The target is an amino acid ABC transporter substrate-binding protein from Bacillota.

Target sequence: MKFKKYLKLAAVGLASITILSACGSNDDTSAGTSTKSNGDVRKVKVAYDQASKPISWQDEKGNATGYDVEVMKLVDELLPEYEFEYVGTTSDDLLIGVEQGKYQVGVKNAFWTEERTAKFIFPQEFLGLSSTGLVLKKENEQIKSLEDFASAELSLAPIAANNAQYTIIDEYNKENPDNPVKLEAGDAFTVDVVQWVNEGRVDGGITLEGVFEKQVLAEDGPYYNLKDEVVYNEFAVIKTWPLFNKKEQEFADAYDKAIKQLKEQKKTSELSTEFYGRDLFEVLDSVKR

Starting minibinder: MTVTEEEARRLLEEFREAHDTFDLVAFQEWMALAPPELSPAERIVAYLERMEAIIERHERERR

Backbone model:
Amino acid sequence: MKFKKYLKLAAVGLASITILSACGSNDDTSAGTSTKSNGDVRKVKVAYDQASKPISWQDEKGNATGYDVEVMKLVDELLPEYEFEYVGTTSDDLLIGVEQGKYQVGVKNAFWTEERTAKFIFPQEFLGLSSTGLVLKKENEQIKSLEDFASAELSLAPIAANNAQYTIIDEYNKENPDNPVKLEAGDAFTVDVVQWVNEGRVDGGITLEGVFEKQVLAEDGPYYNLKDEVVYNEFAVIKTWPLFNKKEQEFADAYDKAIKQLKEQKKTSELSTEFYGRDLFEVLDSVKR
Amino acid sequence: MTVTEEEARRLLEEFREAHDTFDLVAFQEWMALAPPELSPAERIVAYLERMEAIIERHERERR
């Protein structure tokens, strides 16, 4: 057990714990669960990131909602053999709790990575979609694509090689060998995209629309003072997935059957429009993964 | 209290080697959303503190 040596080092650290109180209700109260059969119903815990509006959050009445959650509610309606209990928590608790089986499935706008396939079951059907794009200074707002970025010979902040965004750019470069984006692989975890762009350290960086909204556009965001100085220009959408515990293949298969039906009925498109303001499933048809 | 970036990176690598729970994408999301007044080294240390607390809690609950 090597856990405690890090605690000793951490005790010297800063006490500024972000007061994102995961005021997670630990009540496990499943609101809105309705007409399930009583005798053979399996109860499962669906963990969600409770502070990730509009993807997932806990509303003022304490109810779980957001795109990821509302899709899962529709899945539950199609699976009378299951009763979903929604557990609001933090992103990291969700990942650990799903891996260890505290939660049977987690939803957090999660991306596929090869590393995650060792710890979780990814189903066949993705849950949703997330916008990704370029953060640029406003004077570069005319840069609307990877092709524009490359043609202008702009510098890009480093991206980790096993990131979905890295893969998208790498695929663009393979298709456009005469006009590549300079893509530096490596350890990029100390990069602050908005700060580096604002300071001119790089010309652009890659982020998610939701991250840009939280950092720059939200009034309580750390870079709200830059909302008129930097812009976000989308260039792709990325598939997002529920993460199932490794023992939950049967549950993942049931999810696949249900969500495939919901997609055929355009229910996920309707929820995308409701929560994101547009149907990201139409955008996906123009972007190959 | 002033951990250098090199020391913070070493602690992170020790954590990654000791724990299969490390998730690179989740770590990068933390680094992007951490309070901007924290240096990169401070963000790493805060992440490790948070992860150790979460891991310890889950370990207690499994007992």

All structures here are modeled, and every effect on binding is an estimate that no experiment has tested.

## Step 1: E52S, A53W

The binder's Glu52 rests against target Phe3, while Ala53 has no steady partner. Are E52S and A53W predicted to make a better binder?

No, it is about the same. Ser52 only grazes target Leu7, and Trp53 finds no lasting contact, though binder Tyr47 now hydrogen-bonds to target Asp92. The starting design remains the template for further replacements.

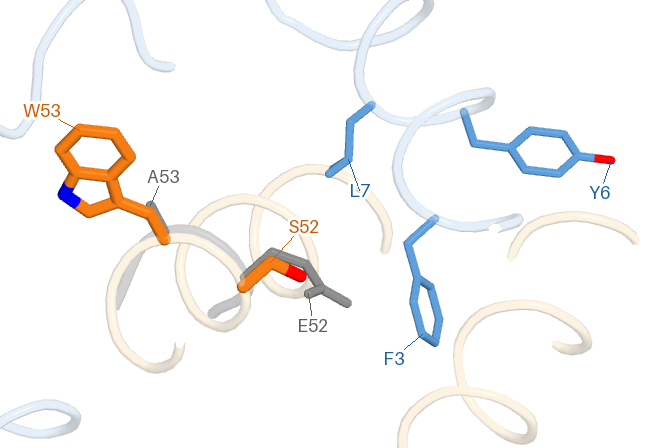
E52S and A53W near target Phe3, Tyr6 and Leu7, with old side chains gray, new ones orange and target residues blue. Dashes in these pictures mark polar contacts in a single prediction; the text counts only contacts that most of the models share.

## Step 2: W30F, I54V

Binder Trp30 makes no steady contact, and Ile54 lies against target Asp92, Asp93 and Ile96. Should we expect W30F and I54V to change binding?

No, predicted binding holds. Phe30 also stays clear of the target, and the smaller Val54 reaches the same neighbors. The template is unchanged.

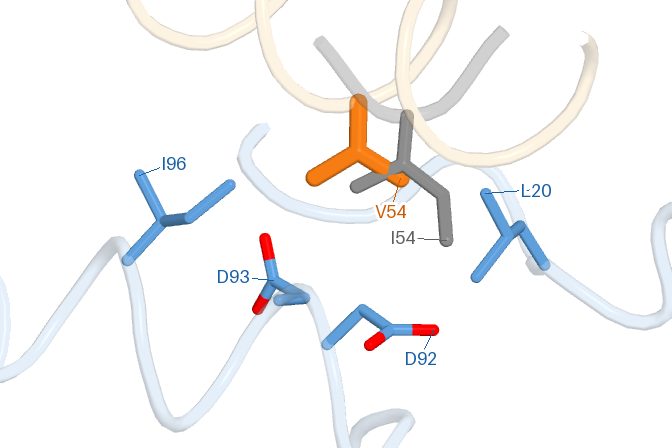
I54V beside target Asp92, Asp93 and Ile96.

## Step 3: H58Y

Binder His58 hydrogen-bonds to target Asp93 and touches Ile96. Is H58Y a predicted gain, a loss or neutral?

A gain. Tyr58 keeps both interactions, extends to target Gly97, Gln100 and Lys102, and hydrogen-bonds to the Gly97 backbone. Its larger ring and hydroxyl probably fit this partly polar patch better, outweighing a lost salt bridge between binder Arg43 and target Asp192. This becomes the template.

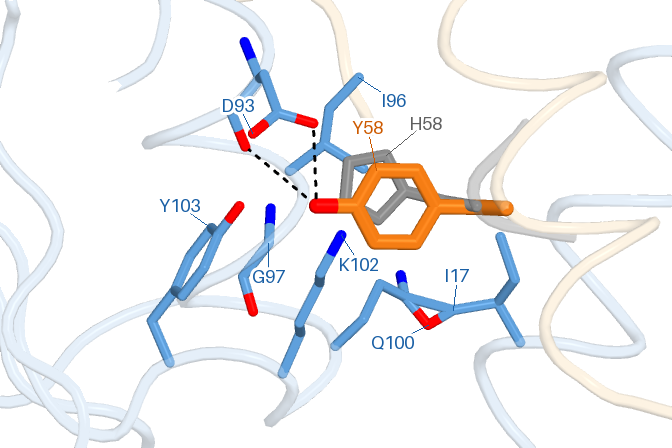
H58Y among target Asp93, Ile96, Gly97, Gln100 and Lys102.

## Step 4: I54V

Binder Ile54 contacts target Asp92, Asp93 and Ile96. Does I54V alone improve the modeled binding?

No, it makes little difference. The binder shifts, and Val54 retains only Ile96, suggesting that this nonpolar contact is enough here. The template stays.

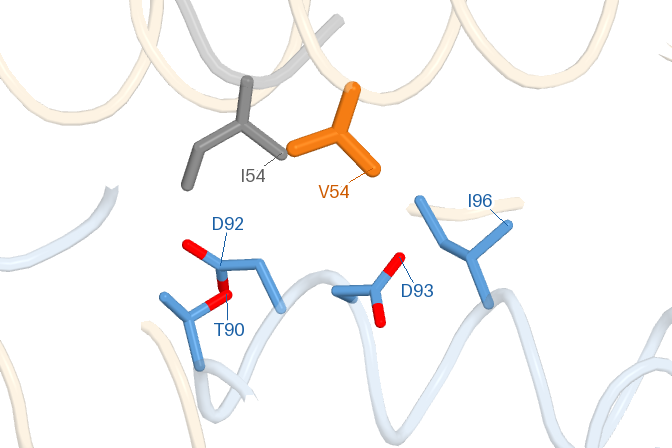
I54V near target Thr90, Asp92, Asp93 and Ile96.

## Step 5: D20Y

In a binder loop, the backbone of Asp20 hydrogen-bonds to target Lys119. Should we expect D20Y to leave binding intact?

No, it is predicted to weaken. The pose moves but the backbone bond survives, so the contacts offer no clear explanation. A negative charge may suit the nearby lysine better than a bulky ring. The replacement is dropped.

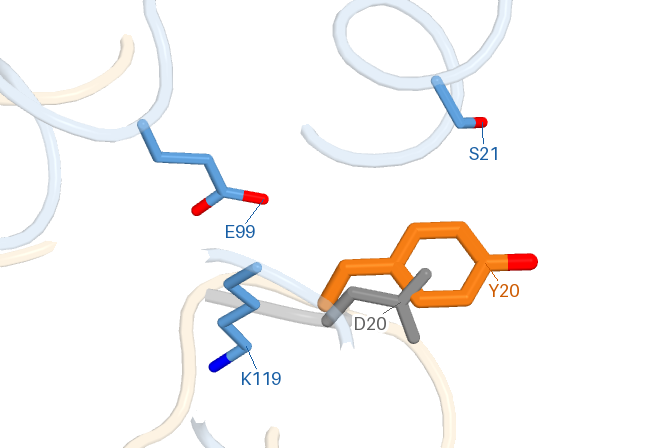
D20Y near target Ser21, Glu99 and Lys119, with the old binder laid onto the new pose.

## Step 6: R9H, E14Q, H19Y

Binder Arg9 forms a salt bridge with target Asp187 and touches Phe189. Glu14 and His19 lack steady partners. Do R9H, E14Q and H19Y add up to a predicted gain, a loss or neither?

Neither. In a shifted pose, His9 hydrogen-bonds to Asp187 and meets target Thr190, Gln14 brushes target Leu7, and Tyr19 bonds to the backbone of target Leu9 and Gly13. These new contacts bring no evident net benefit, and the template stands.

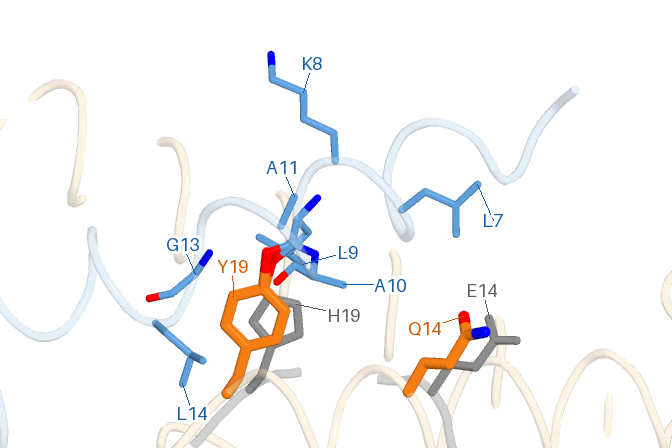
H19Y and E14Q near target Leu7, Leu9 and Gly13.

## Step 7: R9L, I54L

Binder Arg9 still meets target Asp187 and Phe189, and Ile54 meets Asp92, Asp93 and Ile96. Do R9L and I54L give a better binder in the model?

Yes, they do. Leu9 gives up the salt bridge but keeps Phe189, which binder Leu24 also reaches as the pose adjusts. Leu54 keeps its neighbors. Better nonpolar cover of the Phe189 ring may be the reason, though neither replacement is tested alone. Both enter the template.

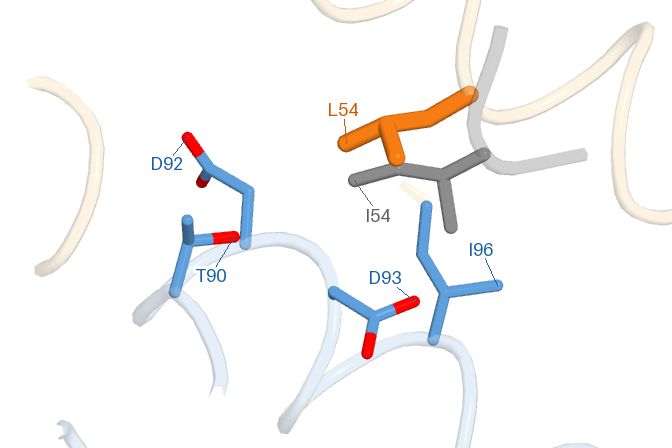
I54L beside target Asp92, Asp93 and Ile96.

## Step 8: F22L, R57G, R62H

The backbone of binder Phe22 bonds to target Lys119, Arg57 pairs with Asp93 near Lys102, and Arg62 skims Gln100. Should we expect F22L, R57G and R62H to change binding?

Yes, it is predicted to be much worse. Leu22 loses the backbone bond, Gly57 loses the salt bridge, and His62 remains marginal. Binder Tyr58 also loses a bond to the Asp93 backbone. Glycine may loosen the helix, but the blame cannot be divided. None is kept.

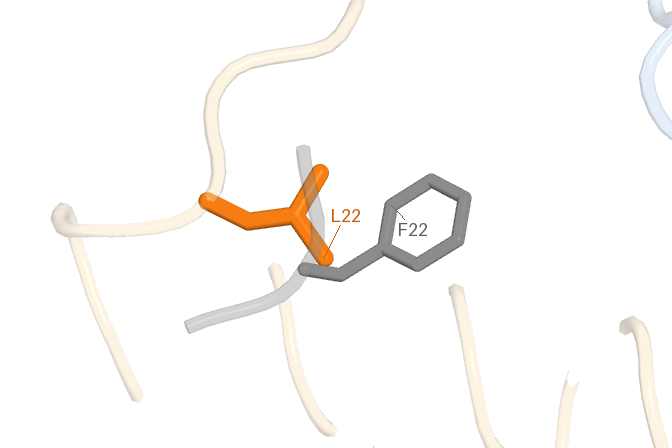
F22L, with no target residue close enough to be drawn.

## Step 9: T21V, V25E, A26T

Binder Thr21 touches target Ile96, Val25 leans on Arg116, and Ala26 just reaches Asp92, Leu95 and Arg116. Are T21V, V25E and A26T a computed gain, a loss or neutral?

A gain. The binder resettles, with Val21 still on Ile96. Glu25 contacts target Thr113, Arg116 and Asn163 and bonds to the Ala164 backbone. Thr26 sits against target Ser91 and Leu95 and hydrogen-bonds to Lys108 and Arg116. Binder Asp20 also gains a salt bridge to target Lys119.

Oxygen-bearing side chains plausibly suit this basic patch, although no single replacement can be credited. All three join the template.

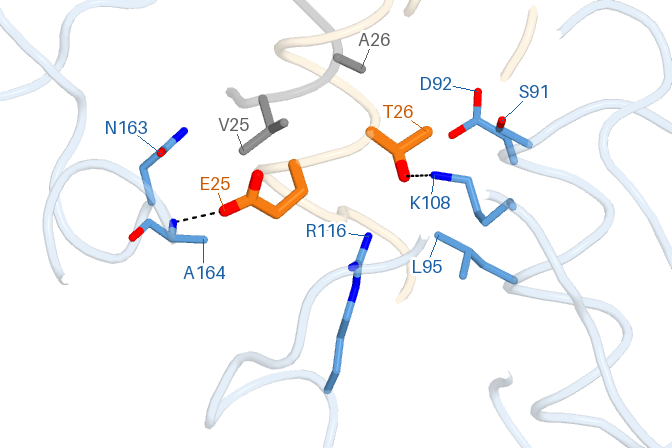
V25E and A26T among target Ser91, Leu95, Lys108, Arg116, Asn163 and Ala164.

## Step 10: M31E, Y47L

Binder Met31 lightly touches target Phe189, as Tyr47 does Asp92. Are M31E and Y47L predicted to make a better binder?

No, a far worse one. The model cannot place the binder reliably, so its contacts are unknown. A charge near Phe189, or disturbed packing within the binder, could be responsible. The template stays.

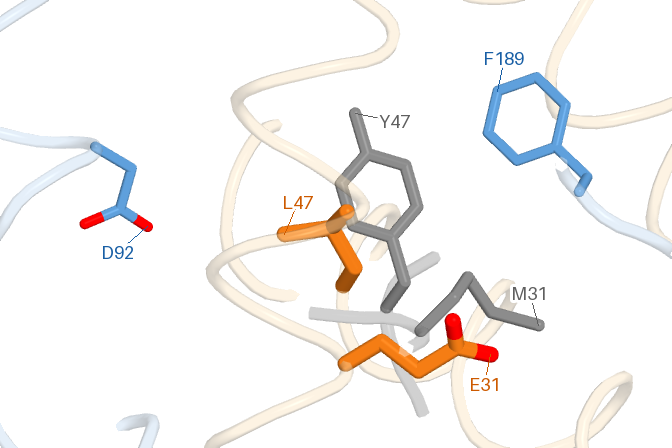
M31E and Y47L with target Asp92 and Phe189.

## Step 11: L48F, E52A, Y58F

Binder Leu48 and Glu52 have no steady partners, while Tyr58 hydrogen-bonds to target Asp93 and Gly97. Should we expect binding to survive L48F, E52A and Y58F intact?

No, predicted binding falls sharply. Phe48 finds no partner, and Ala52 grazes target Leu9. Phe58 keeps the ring's contacts but loses the hydrogen bonds, making the missing hydroxyl the likeliest, though unproven, cause. All are discarded.

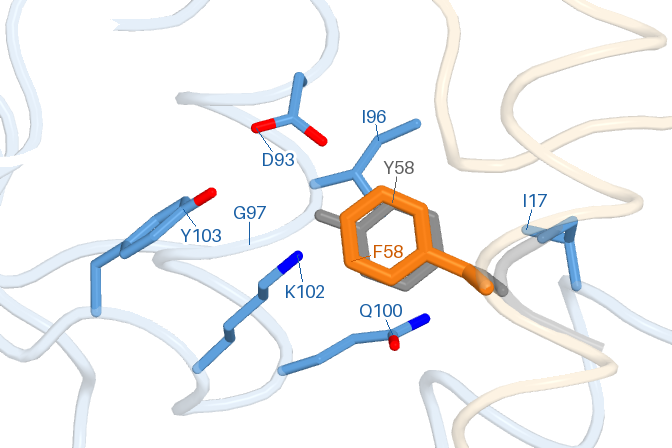
Y58F among target Asp93, Ile96, Gly97, Gln100 and Lys102.

## Step 12: A34Q, P40I

Binder Ala34 has no regular contact, and Pro40 rests on target Thr190. Is the variant with A34Q and P40I a predicted gain, a loss or neutral?

Neutral. The pose shifts, Gln34 brushes target Pro222, and Ile40 takes over the Thr190 contact, which apparently does not require proline. The template is retained.

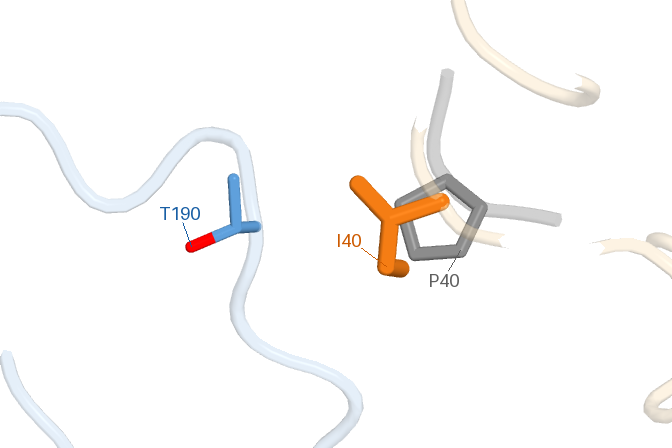
P40I beside target Thr190.

## Step 13: E14I, Q28F, Y47N

Binder Glu14 lacks a steady partner, Gln28 hydrogen-bonds to target Asn163, and Tyr47 skims Asp92. Do E14I, Q28F and Y47N improve modeled binding?

No, they make it far worse, and no trustworthy pose emerges. Phenylalanine cannot supply glutamine's side-chain hydrogen bond. Tyr47 is also replaced in step 10, hinting that it supports the fold or pose, but neither step isolates it. The template stands.

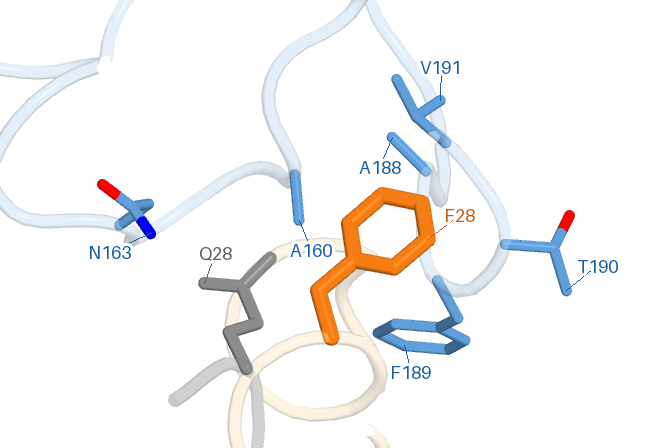
Q28F near target Asn163 and Phe189, with the variant laid onto the earlier design's pose.

## Step 14: R16Y, F27M

Binder Arg16 and Phe27 both lie against target Phe189. Should we expect R16Y and F27M to change binding?

Yes, the prediction is much worse. The binder moves, and Met27 keeps Phe189 while Tyr16 leaves it, only grazing target Glu115. Binder Asp20 loses its salt bridge to target Lys119, and Leu24 parts from target Ala160 and Asn163. Disrupting the cluster around Phe189 may displace these neighbors. Neither replacement is kept.

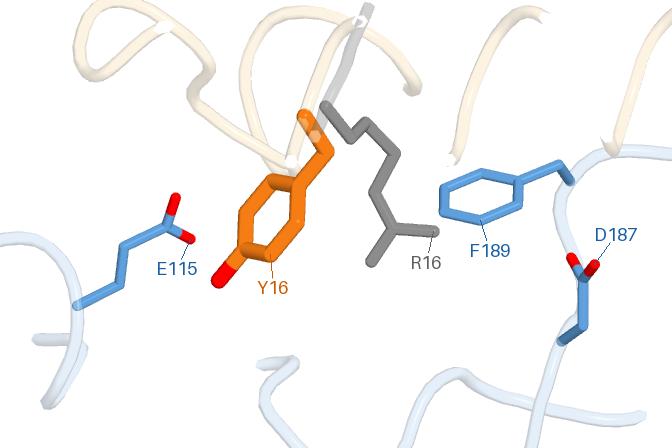
R16Y with target Glu115, Asp187 and Phe189.

## What this target wants

The best design is the template from step 9, carrying R9L, T21V, V25E, A26T, I54L and H58Y. It is predicted to bind far better than the start, with a confidently modeled interface.

Final sequence: MTVTEEEALRLLEEFREAHDVFDLETFQEWMALAPPELSPAERIVAYLERMEALIERYERERR

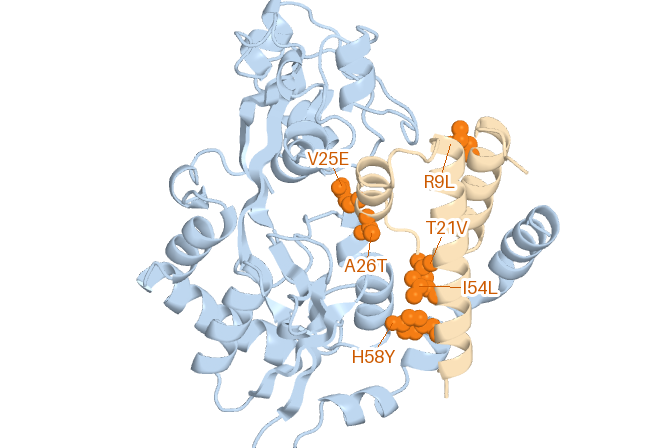
The final complex, with the target pale blue, the binder pale orange and side chains that differ from the start as orange spheres.

The predictions favor surrounding target Phe189 with binder Leu9, Leu12, Leu24, Phe27 and Arg16, and covering target Ile96 with aliphatic side chains at binder positions 21 and 54. The best-isolated preference is tyrosine at 58, offering a ring and a hydroxyl to the target's Asp93–Lys102 stretch.

They also favor acidic or hydroxyl-bearing binder residues (Asp20, Asp23, Glu25, Thr26, Glu29) facing target Lys108, Arg116 and Lys119. Binder Arg50 and Arg57 complement target Asp92 and Asp93, and Gln28 bonds to target Asn163.

The models argue against tyrosine at binder position 20. Less certainly, since these changes come in groups, they discourage removing the hydroxyl at 58, placing glycine at 57 or a charge at 31, and replacing Arg16, Phe27, Gln28 or Tyr47. Extra contacts with the target's N-terminal segment show no predicted benefit on their own account.